A glutamate on a strand of UPF0457 protein BALH_2270, from Bacillus thuringiensis, lies amid three charged side chains of the antibody Fv considered here, two positive and one negative. All structures and binding effects described below are computed predictions, and none comes from a measurement.

Target sequence: MLGIHVKKTKEELIISWQLAKITIPLRDVIEVTEDATYAGVEDTSAIRIGTAYGTTDRILIKTVKQNYVLFTTNKVSILNAINA

Starting Fv: VH: QVQLQQSGPRLVRPSQTLSLTCAISGDSISSRWVVWSWIRQSPSRGLEWLGRTLPYSSGSNDYAVSVKSRITVNPDTSRNQFTLQLNSVTPEDTALYYCARRNLLFTDPPKFYWGQGTLVTVSS VL: QSALTQPASVSGSPGQSITISCTGTSSDLGGNTLVSWYQQHPDKAPKVLLYDDKKRPSGVSSRFSGSKSGNTASLTISGLQAEDQADYHCSSLLSNRTTVFGGGTKLTVL

The two are predicted to dock like this:
């Protein structure tokens, strides 16, 4: 199992987990915030990336089309990639 | 420390264009994940969001429906500022105008900065 | 008039807790929105008290707390003090990237 990997290009965020890949245009991002719940259910319509079991951090990416919750052990690493 | 300094006319005649400037210090207009907005306040309507520009992401401005046909928000990277242009003003556009900064990431406190405000009267 | 509905005024005595409501449609304030609260003293620009429904910026007293349930957001001020006398505004960041405000609430401390 590999953790969540986030790459930022000039125009997109690219989120990879296992074999799955999600591409989000930067202009579609409304806000990046935290989900305080263990289960990642502050936004029950969000697509869940990663697994809640064994992870401590929940990053919620809100976009005009779809929201995503990322389950990770290292939010600092993901936020650094988002800011790259 | 981020500061937003506003300038522009205090009196505009009906049918003219209202133009205001917000100069930025302590930050860059092109900072990633930062949006720059205009908000106005009047006794009759309270606070009213007008629109925003996202210079870090090309071609991405959003405007309030109520002013969408008359408003333009323009970033100016060479002067590190952004402007509001509101066309065809009426006395209903009389208000205290604010520019504001918002970071879209939760890790950048304080998340919001406001300019000092510019009172604009639209009157013959 | 305003997209979000707030009471026009509320009052309380020093030491009490008060709550200010902010209500909208599901598209204006539902679960897919982010609510902020602002305090505004006379002749001053608004100051953010809460963002992302309940998060408090550094330097804002823990006496200010926020919540959101259904299409209603609430700002609670505990241990009311004289300097809390001000106007309070809610806003909502919508999923279409636009923002709407409430009509504002004047808080009087008696």
């Amino acid at each position: 199992m590999l953790g969540i990997h986030v790459k930022k290009t000039k125009e997109e965020l690219i989120i990879s987990w296992q074999l799955a890949k999600i591409t989000i245009p930067l202009r579609d991002v409304i806000e990046v915030t935290e989900d305080a719940t263990y289960a990642g259910v502050e936004d029950t319509s969000a697509i869940r990336i990663g697994t809640a079991y064994g992870t401590t951090d929940r990053i919620l990416i809100k976009t005009v089309k779809q929201n995503y919750v990322l389950f990770t052990t290292n939010k600092v690493s993901i936020l650094n990639a988002i800011n790259a | 420390q981020v500061q937003l300094q506003q300038s522009g006319p205090r009196l505009v005649r009906p049918s003219q264009t209202l133009s205001l400037t917000c100069a930025i210090s302590g930050d860059s207009i092109s900072s990633r994940w930062v949006v720059w907005s205009w908000i106005r306040q009047s006794p009759s309507r309270g606070l009213e969001w007008l629109g925003r520009t996202l210079p870090y992401s090309s071609g991405s401005n959003d405007y309030a429906v109520s002013v969408k046909s008359r408003i333009t928000v323009n970033p100016d990277t060479s002067r590190n500022q952004f402007t509001l242009q509101l066309n065809s003003v009426t006395p209903e556009d009389t208000a205290l105008y604010y520019c504001a900064r918002r970071n879209l990431l939760f890790t950048d406190p304080p998340k919001f900065y406001w300019g000092q405000g510019t009172l604009v009267t639209v009157s013959s | 008039q305003s997209a979000l509905t707030q009471p026009a005024s509320v009052s309380g005595s020093p030491g009490q807790s008060i709550t200010i409501s902010c209500t909208g449609t599901s598209s204006d304030l539902g679960g897919n929105t982010l609510v902020s609260w602002y305090q505004q003293h006379p002749d001053k620009a608004p100051k953010v008290l809460l963002y992302d429904d309940k998060k408090r910026p550094s330097g804002v007293s823990s006496r200010f707390s926020g919540s959101k349930s259904g299409n209603t957001a609430s700002l609670t001020i505990s241990g009311l003090q004289a300097e809390d006398q001000a106007d309070y505004h809610c806003s909502s960041l919508l999923s279409n990237r636009t923002t709407v405000f409430g009509g504002g609430t004047k808080l009087t401390v008696l």

Numbering runs sequentially along each chain and follows no antibody scheme. Binder residues are marked VH or VL, and all others belong to the target.

The glutamate, Glu31, forms salt bridges with VH Arg102 and VH Lys111 and sits near VL Asp52. Beside it, Val32 makes backbone hydrogen bonds with VH Leu104 and VH Phe106 of CDR-H3. VH Trp33 rests among Lys8, Leu13, Leu26, Val29 and Ile82. Each step below alters the template, meaning the best design so far, and is judged against it.

## Step 1: VH F106L

Owing to VH F106L in CDR-H3, the modelled complex strengthens, and the variant becomes the template. The phenylalanine lies against Val32, Thr33, Glu34 and Leu79. Leucine trades that packing for contact with Glu31 and keeps the backbone hydrogen bond to Val32. The smaller nonpolar side chain may fit more easily beside the strand, even though it touches fewer residues.

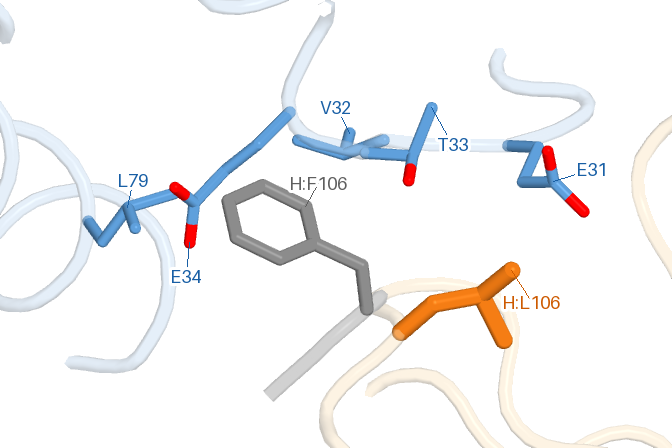
VH F106L near Glu31 to Glu34 and Leu79, with the old side chain gray, the new one orange and target residues blue. Each close-up shows one of several predicted models, with close polar atoms joined by dashes; a bond that most other predictions lack is treated as absent in the text.

## Step 2: VL D52S and K55H

The predicted grip of the VL D52S and K55H variant loosens, so the template stays. In CDR-L2, serine replaces the negative charge near Glu31 with a hydrogen bond, which looks helpful. Histidine, however, loses the lysine's hydrogen bonds to Thr33 and the Glu34 backbone, and VL Asn32 lets go of Asn67. These losses may outweigh the relief of repulsion.

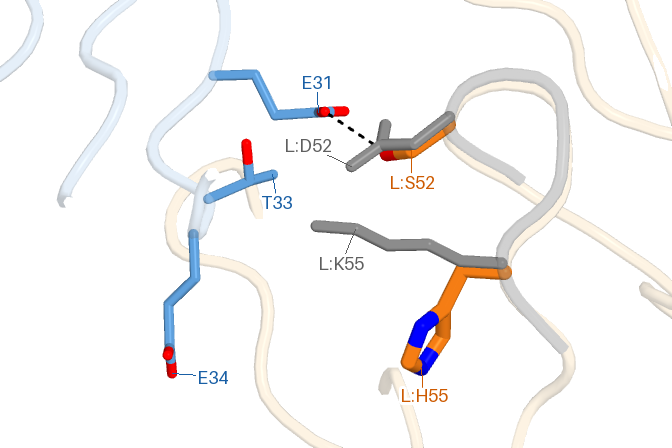
VL D52S and K55H beside Glu31, Thr33 and Glu34.

## Step 3: VH L104I and VL T33N

According to the prediction, VH L104I with VL T33N makes the binder better at holding the target, and both are carried forward. The CDR-H3 isoleucine keeps the backbone bond to Val32 and adds packing against Ile30 and Glu31. Its β-branched shape favors an extended backbone, which may suit pairing with a strand. VL position 33, in CDR-L1, has no stable contact before or after, though its contribution cannot be excluded.

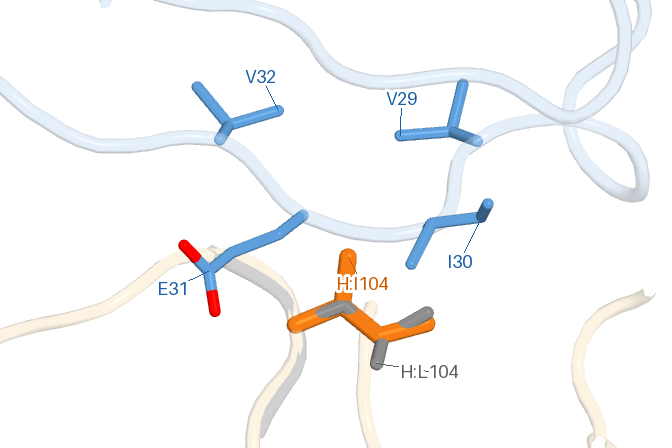
VH L104I along the target from Val29 to Val32.

## Step 4: VH R102K and VL S95R

With VH R102K and VL S95R, this binder is expected to grip about the same, and neither is kept. VH Arg102 only grazes Ile30 and Glu31 in this template, and lysine makes no lasting contact. In CDR-L3, arginine turns the serine's faint touch on Ile30 and Val64 into packing and hydrogen-bonds to Asn67 and the Thr63 backbone. VL Arg97 loses a salt bridge to Asp28, so gains and losses may cancel.

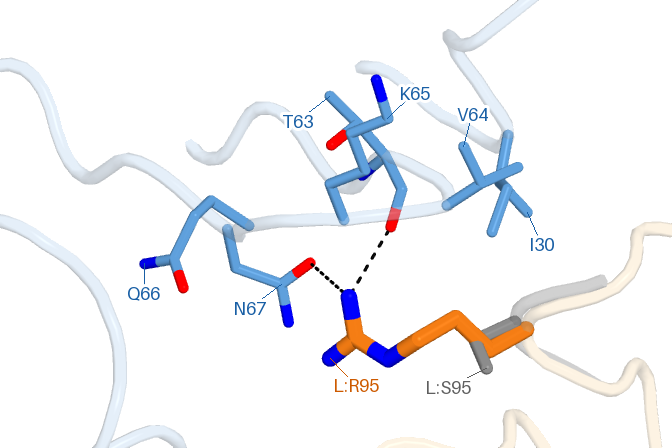
VL S95R near Ile30 and the stretch from Thr63 to Asn67.

## Step 5: VH W33A and VL K55H

Owing to VH W33A and VL K55H, the computed complex weakens greatly, and the template stands. The CDR-H1 tryptophan packs against Lys8, Leu26, Val29 and Ile82 and hydrogen-bonds to the Ile82 backbone. Alanine does none of this. The histidine meanwhile contacts Asp35 in place of Thr33 and Glu34. Uncovering a largely hydrophobic patch is a likely cost, although the two effects are not separated.

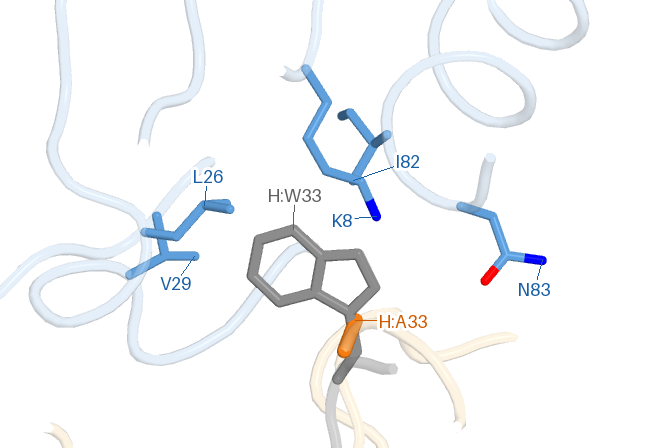
VH W33A among Lys8, Leu26, Val29, Ile82 and Asn83.

## Step 6: VH L106N and VL L93R

The modelled grip of the VH L106N and VL L93R variant loosens sharply, and both are dropped. Asparagine retains the leucine's contacts and adds hydrogen bonds to Glu31 and Thr33. The CDR-L3 arginine still touches Ile30 and gains a salt bridge to Glu31, while VL Leu34 loses its packing there. Polar groups must shed water to enter an interface, and these new bonds may not repay that cost.

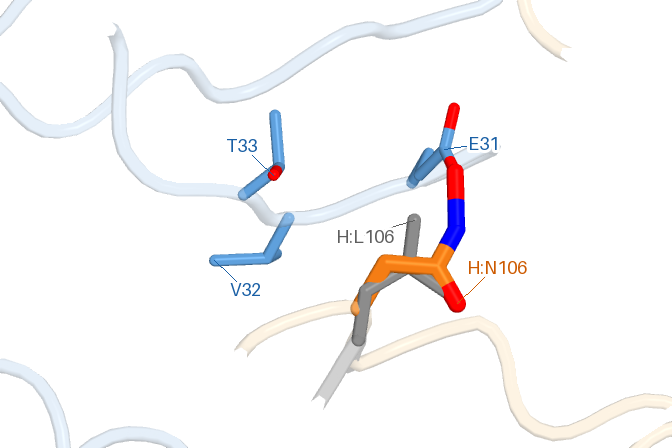
VH L106N beside Glu31, Val32 and Thr33.

## Step 7: VH L106H

According to the prediction, VH L106H makes the binder far worse at holding the target, so leucine stays. Histidine preserves the Glu31 packing and the Val32 backbone bond, and adds a hydrogen bond to Glu31. Elsewhere, VH Ile104 parts from Ile30, VL Leu34 from Lys62 and VH Arg32 from Ala84. This lone substitution suggests that a local bond can come at the expense of the surrounding fit.

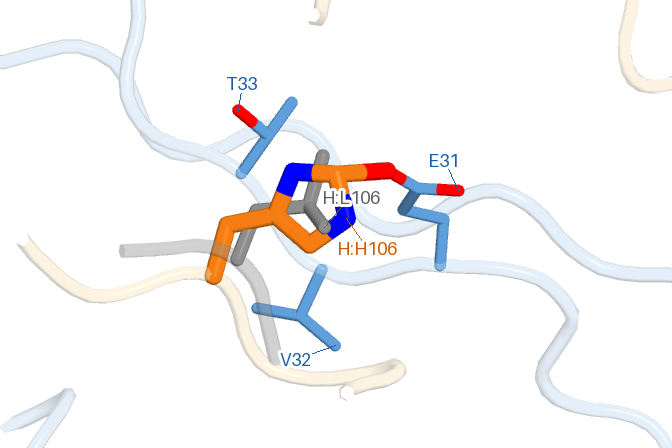
VH L106H beside Glu31, Val32 and Thr33.

## Step 8: VH S58K and L106H

With VH S58K and L106H, this binder is predicted to grip much worse, leaving the template unchanged. The CDR-H2 serine only brushes Glu11, and lysine finds no steady partner despite its complementary charge. Histidine again bonds to Glu31 and Val32, now packing against Thr33. The result resembles that of histidine alone, with no sign of rescue.

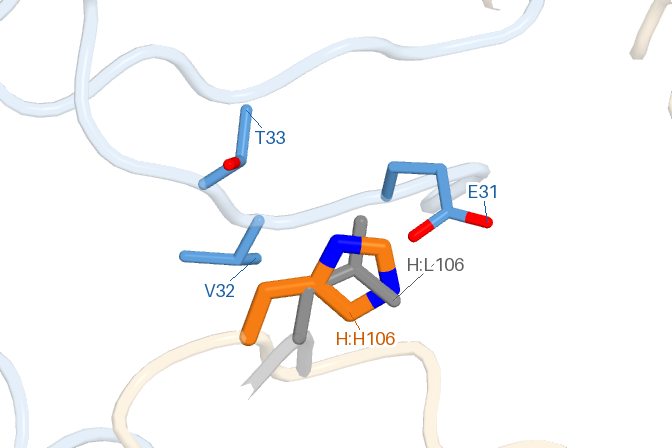
VH L106H in the paired variant, with Glu31, Val32 and Thr33.

## Step 9: VH L106R

Owing to VH L106R, the predicted complex weakens greatly, and the substitution is discarded. Arginine forms a salt bridge with Glu31, but the binder shifts on the target. Both VH positions 104 and 106 lose their backbone bonds to Val32, and VH Trp33 loses its packing against Ile82. The charge pair appears to be poor compensation for the lost strand pairing.

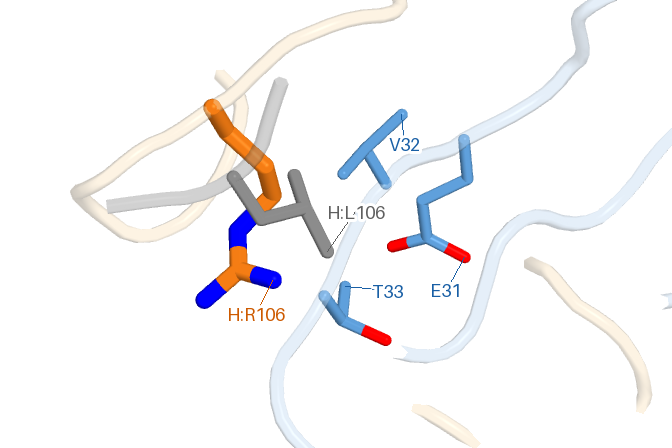
VH L106R near Glu31, Val32 and Thr33.

## Step 10: VH W33H and VL K55S

The computed grip of the VH W33H and VL K55S variant loosens severely, so the template is retained. Histidine keeps the tryptophan's bond to the Ile82 backbone and contacts Lys8 and Asn83, but misses Leu26 and Val29. Serine gives up the lysine's bonds to Thr33 and Glu34 and scarcely reaches Thr37. Both replacements may be too small to do the work of the originals.

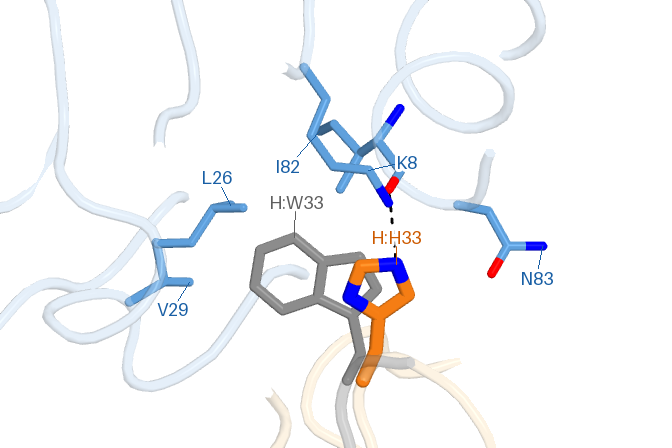
VH W33H among Lys8, Leu26, Val29, Ile82 and Asn83.

## Step 11: VH S60Q

According to the prediction, VH S60Q makes the binder no better or worse at holding the target, and it is not adopted. Serine and glutamine alike merely skim Arg27 from CDR-H2. Some contacts change elsewhere, but this position seems too peripheral for the longer side chain to matter.

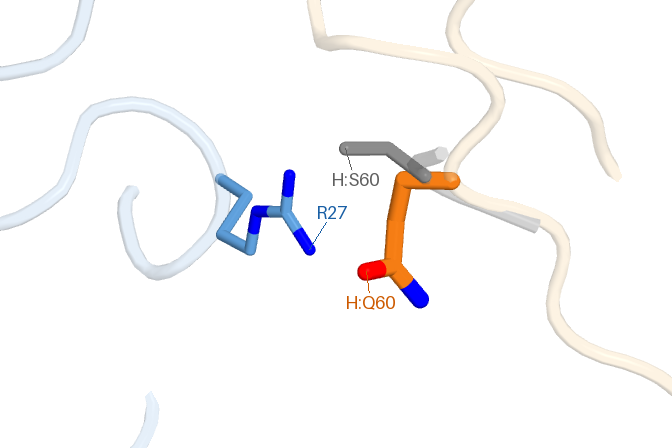
VH S60Q near Arg27.

## Step 12: VL N32Y

With VL N32Y, this binder grips about the same in the model, and the template stays. The CDR-L1 asparagine hydrogen-bonds to Asp43. Tyrosine bonds to Tyr38 and Asp43, spreads over Ser45, Ala46, Leu60 and Asn67, and adds a backbone bond to Lys62. The contacts do not explain why so much wider a footprint brings no gain.

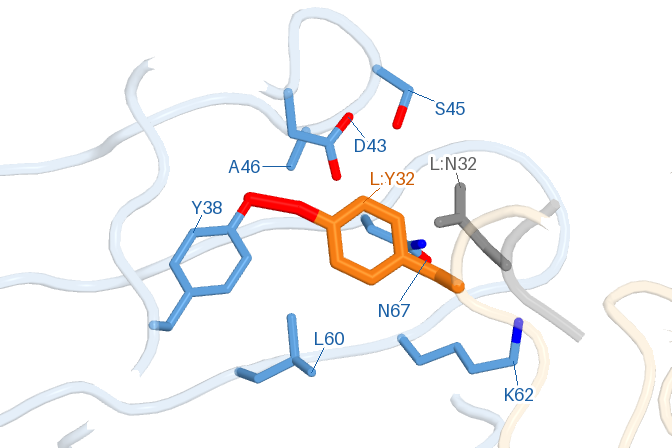
VL N32Y with Tyr38, Asp43, Ser45, Ala46, Leu60, Lys62 and Asn67.

## Step 13: VH I104W and VL D52H

Owing to VH I104W and VL D52H, the complex is predicted to weaken drastically, and neither is kept. In the template, the isoleucine lies against Ile30 and Glu31, and the aspartate sits near Glu31. The variant cannot be placed reliably on the target, so its contacts are unknown. Tryptophan may be too bulky for the strand pairing, but the histidine could also contribute.

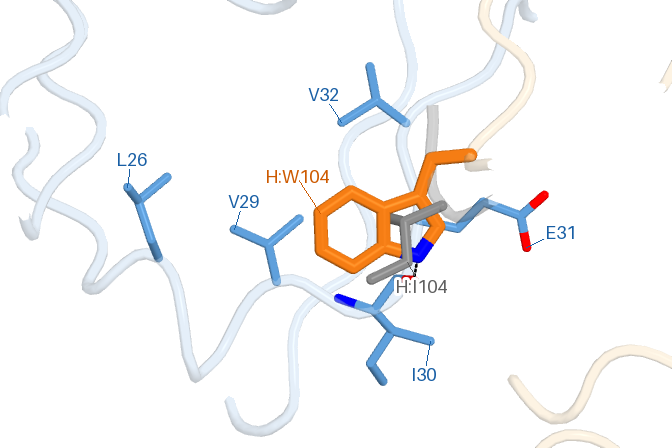
VH I104W with Leu26 and Val29 to Val32.

## Step 14: VH L106R and VL L34I

The expected grip of the VH L106R and VL L34I variant neither tightens nor loosens, and the template holds. This time arginine keeps the Val32 backbone bond and Glu31 packing, while bonding to Thr33 and the Glu34 backbone. The CDR-L1 isoleucine touches Glu31 and Lys62, just as leucine does. Since VL L34I is the only difference from step 9, it may let arginine fit without displacing the binder.

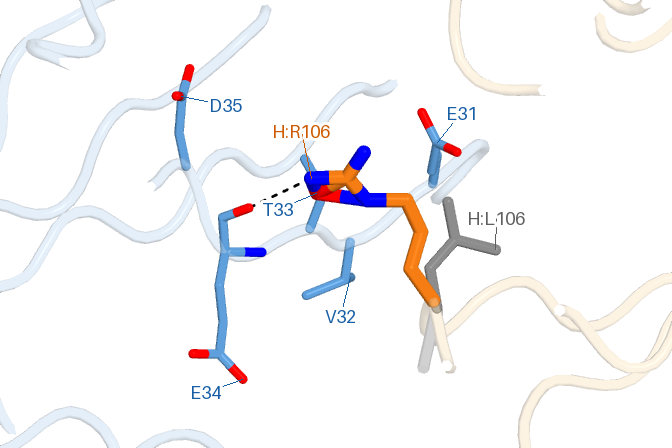
VH L106R along Glu31 to Asp35.

## Step 15: VH L106P and VL S95R

According to the prediction, VH L106P with VL S95R leaves the binder no better or worse, so both are set aside. Proline, which has no backbone NH, loses the hydrogen bond to Val32 but packs against Val32, Glu34 and Leu79. The arginine again covers Ile30 and Val64 and bonds to the Thr63 backbone. These additions may offset the lost bond.

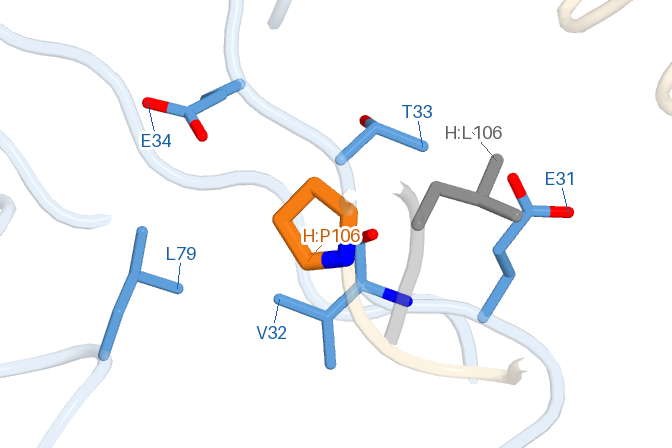
VH L106P near Glu31 to Glu34 and Leu79.

## Step 16: VH L54D and VL L29I

With VH L54D and VL L29I, this binder is predicted to grip better, and it becomes the template. The CDR-H2 leucine only grazes Arg27, and aspartate makes no steady contact. Neither does VL position 29 in CDR-L1, before or after. VH Tyr56 gains packing against Arg27, while VH Ile104 loses Ile30 and VL Arg97 loses Asp28. Altered loop shape or longer-range attraction to Arg27 might help, but the contacts leave the cause open.

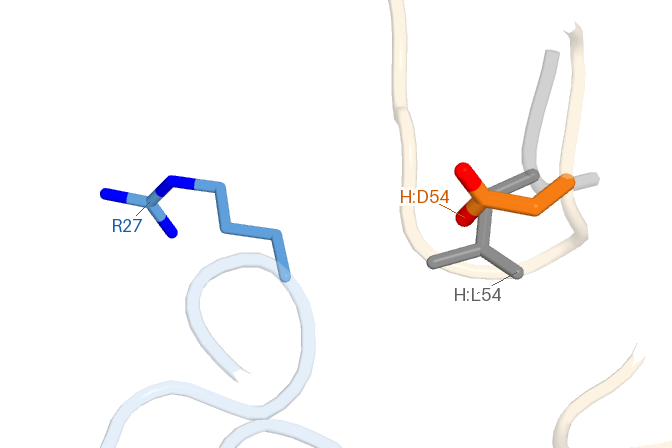
VH L54D near Arg27.

## What this target wants

The best design carries VH L54D, L104I and F106L with VL L29I and T33N. It is predicted to bind far better than the starting Fv, and its interface is modelled with confidence.

Final Fv: VH: QVQLQQSGPRLVRPSQTLSLTCAISGDSISSRWVVWSWIRQSPSRGLEWLGRTDPYSSGSNDYAVSVKSRITVNPDTSRNQFTLQLNSVTPEDTALYYCARRNILLTDPPKFYWGQGTLVTVSS VL: QSALTQPASVSGSPGQSITISCTGTSSDIGGNNLVSWYQQHPDKAPKVLLYDDKKRPSGVSSRFSGSKSGNTASLTISGLQAEDQADYHCSSLLSNRTTVFGGGTKLTVL

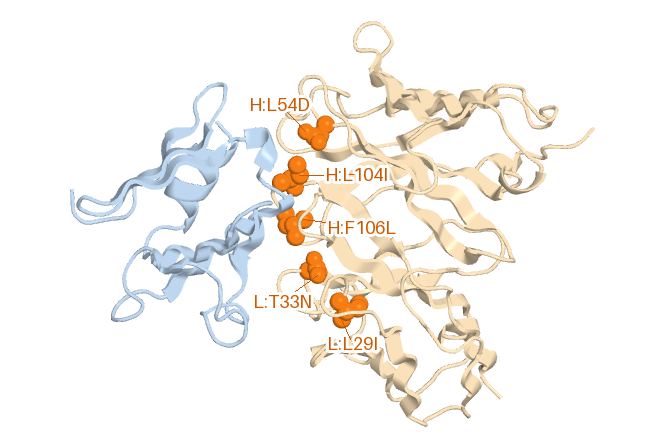
The whole final complex, with the target pale blue, the binder pale orange and side chains that differ from the start as orange spheres.

The predictions favor a CDR-H3 that pairs its backbone with Val32 and lays medium-sized aliphatic side chains against Glu31. VH Ile104 and VH Leu106 do this, while VH Leu105 packs against Val32 and Asn83 and VH Arg102 supplies the salt bridge to Glu31. They also favor keeping the large aromatic VH Trp33 on the patch around Leu26, Val29 and Ile82, and the long VL Lys55 within bonding reach of Thr33 and Glu34, although neither is varied alone. VH Tyr56, VL Leu34, VL Leu93 and VL Arg97 add the surrounding packing.

The predictions argue against shrinking VH Trp33 and, less certainly, against bulk at VH position 104. They also discourage giving Glu31 a polar partner at VH position 106: such variants fare far worse, except arginine alongside VL Ile34, which only breaks even. Extra hydrogen bonds or a wider footprint do not by themselves improve predicted binding here, so each new contact should be weighed against what it disturbs.